Fitting a nanobody to a DUF3788 domain-containing protein

This site on a DUF3788 domain-containing protein posed a mixed chemical problem: acidic side chains, which are costly to pull out of water, lay beside aromatic and aliphatic ones, which benefit from burial. All structures and binding effects here were computed rather than measured.

Target sequence: MWNKEDSKQEPSLIDYSEHVRNRNWDKFIEYMMDEYHIKPKFEFSKCCPYGWNISFKKSSRALCRCYPLDGYFIVLVVIGKKEKERFESTLNSFSPYMQELARSTNEGMGQKWLMIEVEDESILADVKQCIKIRNEN

Starting nanobody: QVQLQESGGGLVQPGGSLRLSCAASGTISSVGRKGWYRQAPGKERELVASISYRGTAKYAESVEGRFTISRDNVKNTLYLQMNSLKPEDTAMYYCRDFLSLSWGQGTQVTVSS

Modelled complex:
């Protein structure tokens, strides 16, 4: 049995999927590969959240990072200086959850590190839109 | 400083009810998933229930049907309604914010005749 918190046990995509047990994880990973033509990179974080995760990078820019959890997952999307105007102009079209997340996430050096909790398909559309904003700048 | 503060614990007879509260303050964001853990003497801390910002709850098998987790996102307060209490529910109950990974100090629940 794969242990997400053991850096010596490199995962497969199946290991991630079985750990999360949420079909939206599988849909999102597949979406990132198909839409952006990016191979997932499996990385181990020693902090926040601890354990194995998936990084999606295009050229030299990180589009997102995905953290597998129990029945849900977190997608990290950075909204930096280049993305700020477009993100803010789009904010009213996001779900109430996303609007409050944006409000409560502090800026550090002009960047918001959005840790977006995904438990169902309703938030997945917001995540995809954040990544589109990130990719187009 | 204490950023998660539990209250509502106490002594109750089997079959009784208690309502726990957890007030979040400071830098604890209202958007994070929040939950209740408990720790009985000599046992490891275990997840009792958790709830997302949008209200999606999950329960440990041992409490499902008897406990109800809820949250007030405006007040940034987490609740646990505990009904049909049993002696095995005796434990220190802790509030946790999953986004910041913060813990409260705990409130004791004792179920004894």
């Amino acid at each position: 049995m794969w242990n997400k918190e053991d850096s010596k046990q490199e995962p497969s995509l199946i290991d991630y999927s079985e750990h999360v047990r949420n079909r939206n994880w599988d849909k999102f990973i597949e979406y990132m590969m198909d839409e952006y033509h990016i191979k997932p990179k499996f990385e181990f974080s020693k902090c926040c959240p601890y354990g194995w995760n998936i990084s999606f990078k295009k050229s030299s820019r990180a589009l997102c990072r995905c953290y597998p959890l129990d029945g849900y997952f977190i997608v990290l999307v950075v909204i930096g200086k280049k993305e700020k105007e477009r993100f803010e102009s789009t904010l009213n079209s996001f779900s109430p959850y996303m609007q409050e997340l944006a409000r409560s996430t502090n800026e550090g050096m002009g960047q918001k590190w959005l840790m977006i909790e995904v438990e169902d398909e309703s938030i997945l559309a917001d995540v995809k839109q954040c990544i589109k904003i990130r990719n187009e700048n | 400083q204490v950023q998660l503060q539990e209250s509502g614990g106490g002594l109750v007879q089997p079959g009784g009810s208690l309502r726990l509260s957890c007030a979040a303050s400071g830098t604890i964001s209202s958007v994070g998933r929040k939950g209740w853990y408990r720790q009985a003497p000599g046992k490891e801390r275990e997840l009792v229930a958790s709830i997302s910002y949008r209200g999606t709850a999950k329960y440990a098998e041992s409490v499902e049907g008897r406990f109800t987790i809820s949250r007030d996102n405006v007040k940034n307060t987490l609740y646990l309604q505990m009904n049909s209490l049993k002696p095995e529910d005796t434990a220190m109950y802790y509030c946790r914010d999953f986004l910041s990974l913060s813990w409260g100090q705990g409130t004791q629940v004792t179920v004894s005749s």

Numbering is sequential along each chain, not by an antibody scheme. Every swap was made in the binder, and each design was built on and compared with the running best, initially the starting nanobody.

The first design was S29H/Y53D. In CDR1, S29 had hydrogen-bonded to target S104, while Y53 in CDR2 lay against the target's helical Y97 and E100. Predicted recognition was far poorer than in the running best. No reliable pose emerged, perhaps because an aspartate beside target E100 traded packing for repulsion.

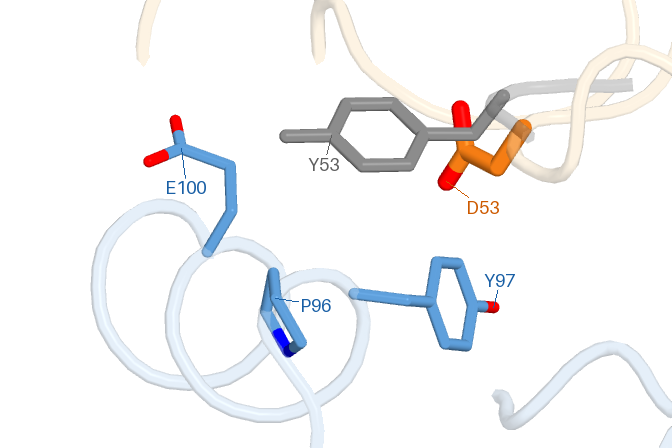
Y53D laid onto the earlier pose, with the old side chain gray, the new one orange and target P96, Y97 and E100 blue. Throughout, dashed lines are the polar contacts of just the one model drawn; a bond that most other predictions lack is treated as absent in the text.

Y53W/F98L changed that same tyrosine along with F98 in CDR3, which grazed target Y72. For this variant, predicted affinity improved, and it became the running best. W53 kept the tyrosine's contacts and also reached target P96, while L98 remained marginal. The larger ring was the likelier contributor, though neither swap was tested alone.

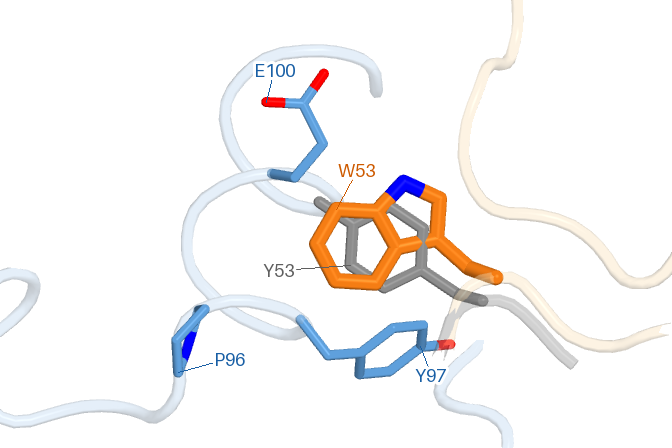
Y53W beside target P96, Y97 and E100.

R54Y/L98V replaced the marginal L98 and a CDR2 arginine that salt-bridged target E119 and D120 and hydrogen-bonded to S122. It left the modelled hold looser. Y54 packed against target Y97, E119 and I123 and found backbone hydrogen bonds, but binder S52 lost its bond to E119, and V98 stayed peripheral. The new packing apparently did not repay the lost charge pairs.

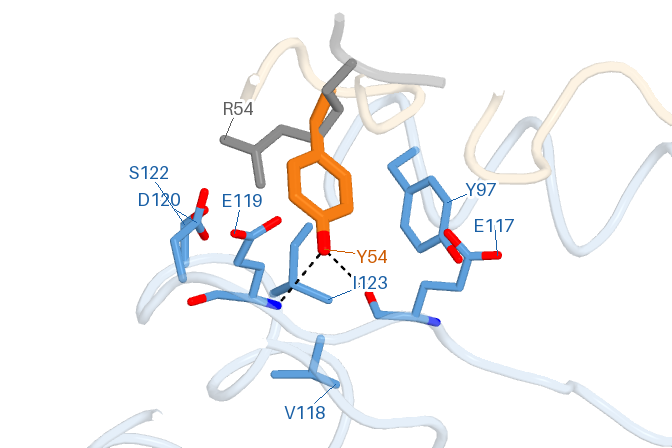
R54Y among target Y97, E119, D120, S122 and I123.

T27D/R33H altered two CDR1 residues. T27 had no stable partner, whereas R33 rested on target Y72, salt-bridged E119 and made a backbone hydrogen bond to E117. As a result of these swaps, expected affinity decreased sharply. The binder could not be placed reliably, plausibly because a short, mostly neutral histidine could not sustain the salt bridge.

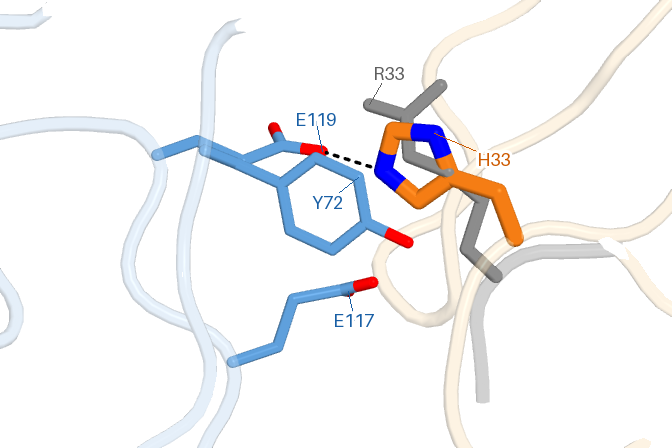
R33H near target Y72, E117 and E119.

V31Y/S52H replaced a CDR1 valine nestled against target Y97, E100 and L101, and the CDR2 serine bonded to target E119. Introducing the pair greatly lowered predicted affinity. The pose was uncertain, and either larger side chain may have crowded a snug position.

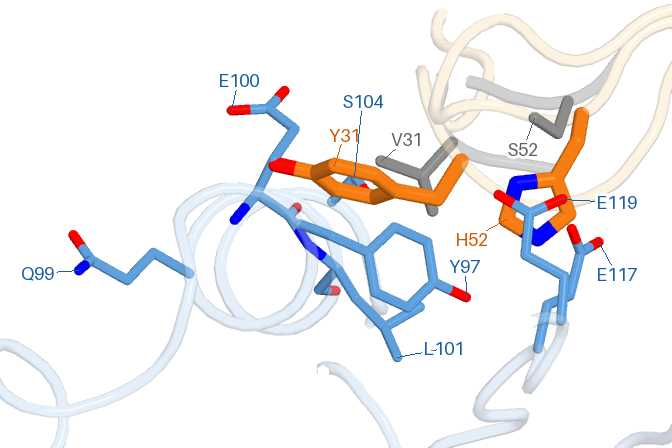
V31Y/S52H laid onto the earlier pose, near target Y97, E100, L101 and E119.

R33S/S52I exchanged two of the binder's partners for target E119. Modelled recognition was much poorer than in the running best. The binder shifted, with S33 hydrogen-bonding to target Y72 and I52 packing against Y72 and E117. Binder W53 and R54 gained backbone bonds to E117, but V31 and W53 lost some helix packing, suggesting that the original polar contacts helped set the pose.

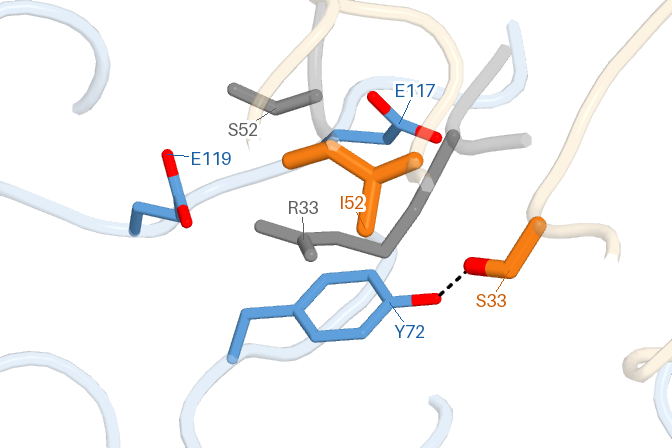
R33S/S52I with target Y72, E117 and E119.

R54L/L101P replaced the arginine paired with target E119 and D120, and a CDR3 leucine resting on target C48. For this variant, computed affinity declined steeply. L54 merely packed against E119, and P101 had no lasting contact. Lost salt bridges and a proline-constrained loop could both have contributed.

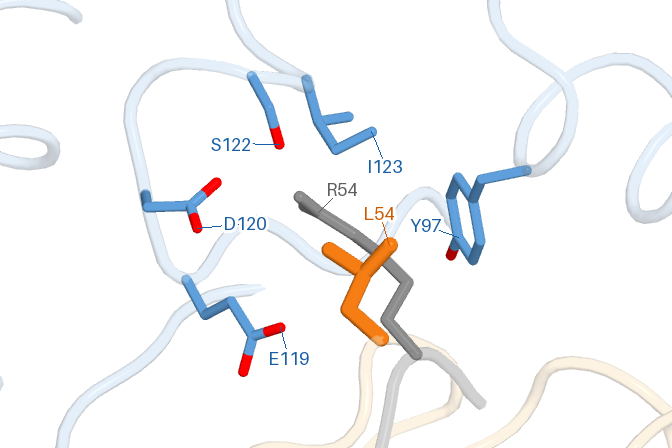
R54L among target Y97, E119, D120, S122 and I123.

L98K/L101V changed the CDR3 leucines that brushed target Y72 and leaned on C48, respectively. It left the predicted hold looser. K98 found no steady partner and V101 only skimmed C48, so reduced nonpolar contact was a reasonable explanation.

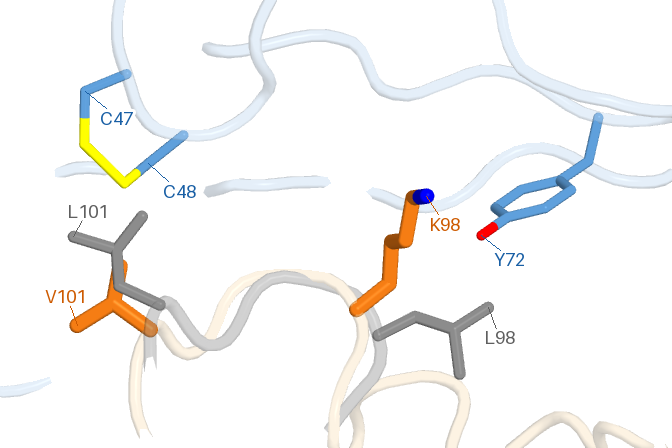
L98K/L101V near target C47, C48 and Y72.

R33Y/S52A returned to the arginine and serine that both engaged target E119. As a result, predicted affinity fell a long way. No convincing pose formed, probably because tyrosine lacked the arginine's charge and alanine the serine's hydroxyl.

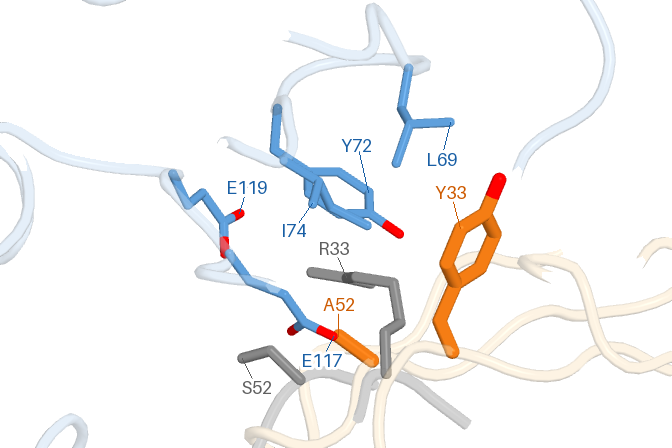
R33Y/S52A with target Y72, I74, E117 and E119.

R33K/S100T paired another change of that arginine with one at CDR3's S100, which had no regular target contact. Introducing these swaps raised computed affinity, and both were carried forward. K33 preserved the contacts with target Y72, E117 and E119, T100 remained unengaged, and binder V31 lost its packing against target Y97. Keeping the charge likely made lysine acceptable, but the contacts did not explain the gain.

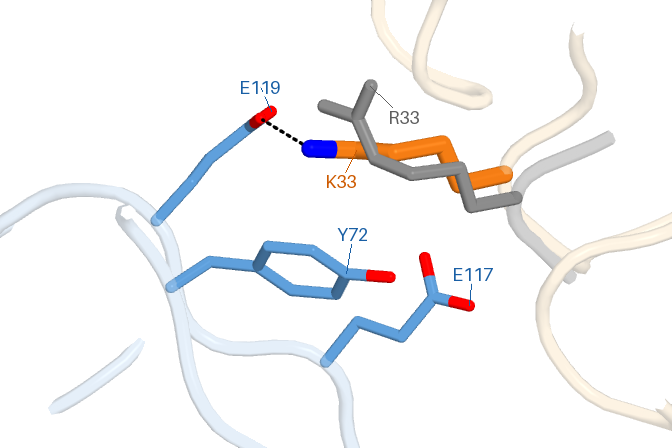
R33K beside target Y72, E117 and E119.

K33A/L98M replaced the lysine now bridging to target E119 and the leucine at the edge of Y72. Predicted recognition was far poorer than in the running best. There was no dependable pose, and the missing charge seemed a likelier cause than the peripheral methionine.

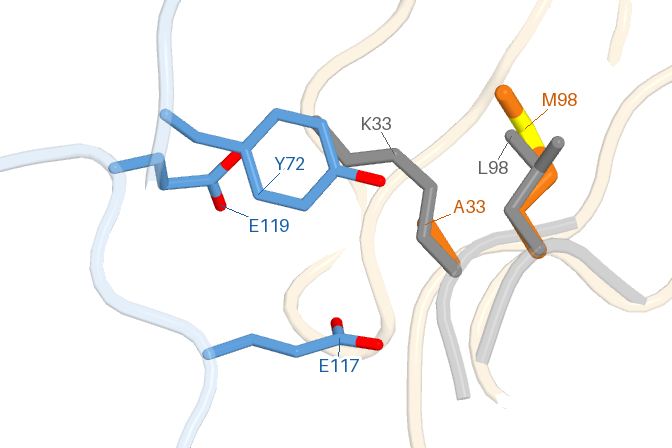
K33A/L98M laid onto the earlier pose, near target Y72, E117 and E119.

T27R/L99F changed two lightly engaged residues: T27 now grazed target S104 and N106, and CDR3's L99 grazed target I74, M115 and E117. For this variant, modelled affinity declined heavily. Added bulk may have been hard to accommodate, but without a trustworthy pose the cause stayed open.

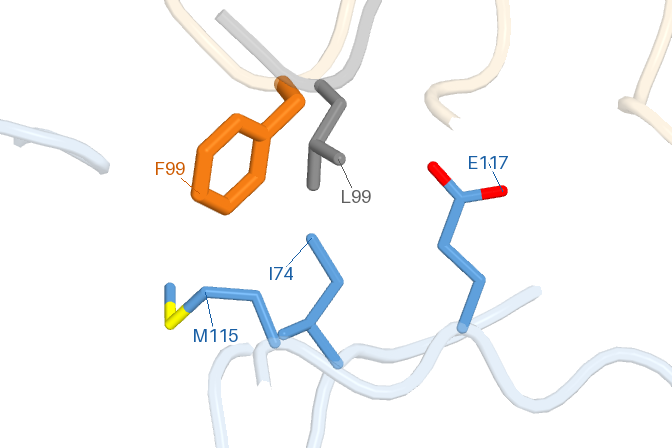
L99F near target I74, M115 and E117.

W53F/L101N replaced the tryptophan covering target P96, Y97 and E100, and the binder leucine that now lay against target Y50. It left the expected hold much looser. No clear binding arrangement emerged. Both swaps removed nonpolar surface, so either might have been responsible.

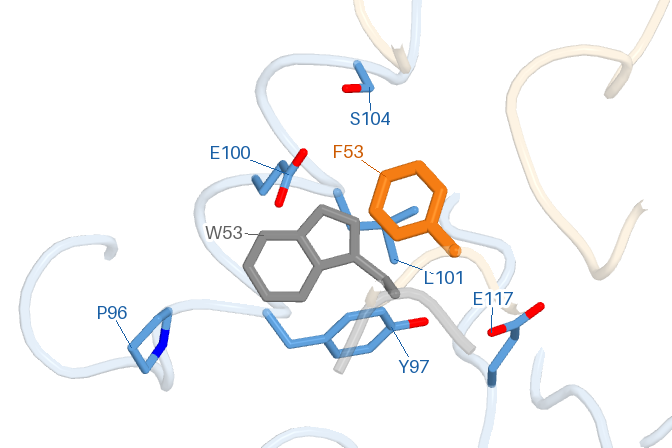
W53F beside target P96, Y97 and E100.

S30N/T56K altered a CDR1 serine hydrogen-bonded to target E100 and a CDR2 threonine just touching target E119. As a result, computed affinity decreased greatly. The pose was unresolved, leaving the reason unclear, though an extra positive charge near the acids was evidently no guarantee of benefit.

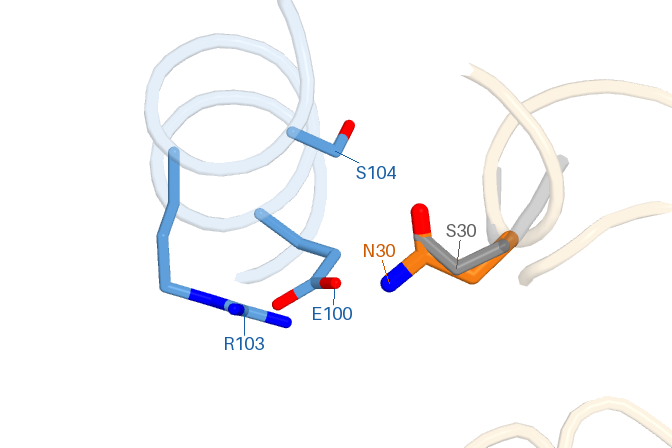
S30N laid onto the earlier pose, near target E100, R103 and S104.

K33N/L99A shortened the lysine paired with target E119 and the leucine skimming I74, M115 and E117. Introducing them sharply lowered predicted affinity. The binder had no credible placement, consistent with a need for a long cation at position 33.

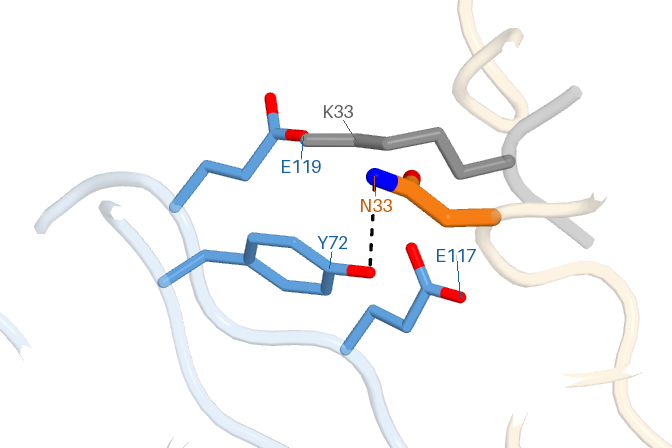
K33N with target Y72, E117 and E119.

L99P/L101P put prolines in place of the CDR3 leucines near target I74 and on Y50. Modelled recognition was far poorer than in the running best. P99 packed against I74 and binder V31 regained target Y97, but P101 only brushed target C48, and binder S52 lost its bond to E119. The prolines may have bent the loop unfavorably.

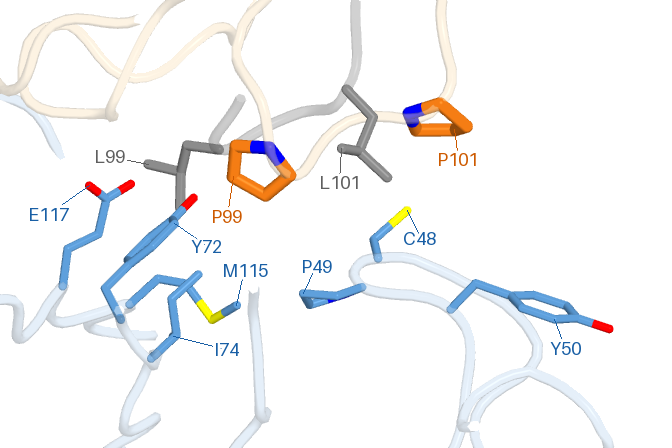
L99P/L101P near target C48, Y50, I74 and M115.

T27Y/W53L replaced the threonine beside target S104 and N106 and the tryptophan on the target helix. It left the predicted hold far looser. In a shifted pose, Y27 grazed target W113, and L53 met target Y97, E100 and L101 but missed P96. Despite new contacts elsewhere, binder S30 and V31 lost target E100, and S52 lost E119. The broad indole may have helped keep the loops in register.

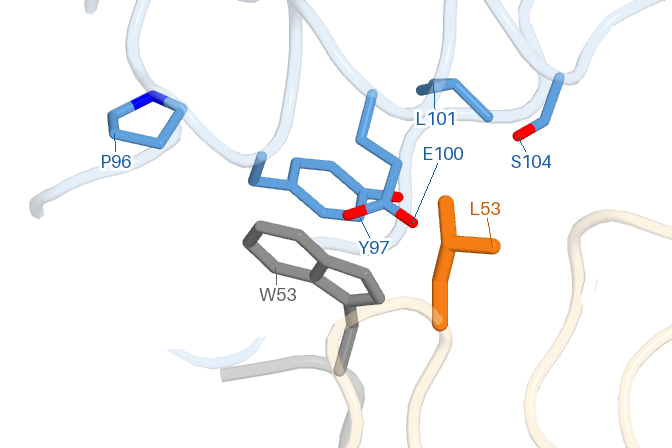
W53L among target P96, Y97, E100 and L101.

I28L/K33R changed a CDR1 isoleucine packed against target L101 and the lysine bridging to E119. For this variant, predicted affinity improved, and both swaps were kept. L28 lay against target S104 and T105, and R33 retained the lysine's contacts. Binder S30 gained a hydrogen bond to target S104, and binder K58 one to the backbone of target D70. Better seating of CDR1 was a plausible cause, although the swaps were not separated.

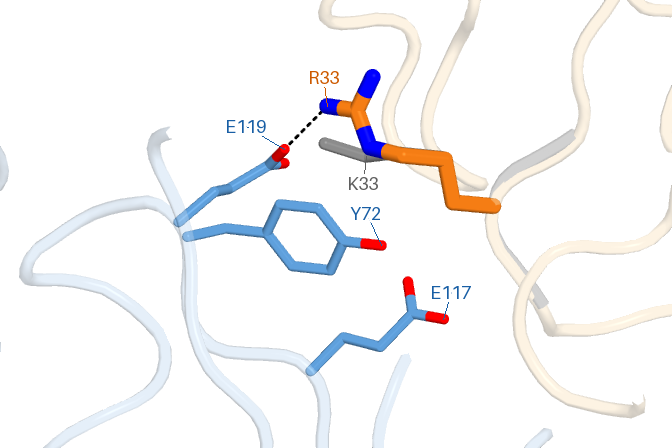
K33R beside target Y72, E117 and E119.

That design was the overall best. It carried I28L/Y53W/F98L/S100T, had a confidently modelled interface and was predicted to bind far better than the starting nanobody.

Final sequence: QVQLQESGGGLVQPGGSLRLSCAASGTLSSVGRKGWYRQAPGKERELVASISWRGTAKYAESVEGRFTISRDNVKNTLYLQMNSLKPEDTAMYYCRDLLTLSWGQGTQVTVSS

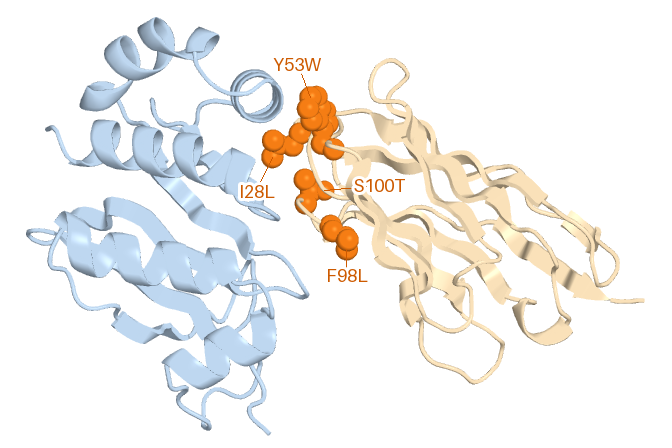
The whole final complex, with the target pale blue, the binder pale orange and side chains that differ from the start as orange spheres.

Against this target, the predictions favored long cations facing the acidic loop: arginine or lysine at binder position 33 for target E119, and arginine at 54 for E119 and D120. Small hydroxyl residues at binder 52 and 56 added hydrogen bonds to E119, while binder K58 paired with target D70. Along the target's P96 to N106 stretch, they favored tryptophan at binder 53, a compact valine at 31, leucine at 28, and small hydrogen-bonding residues at 27 and 30.

Because the swaps came in pairs, these preferences remain inferences. The things to avoid appeared to be losing the charge at binder 33 or 54, enlarging 31 or 52, putting a smaller or acidic residue at 53, and disturbing the CDR3 leucines at 99 and 101.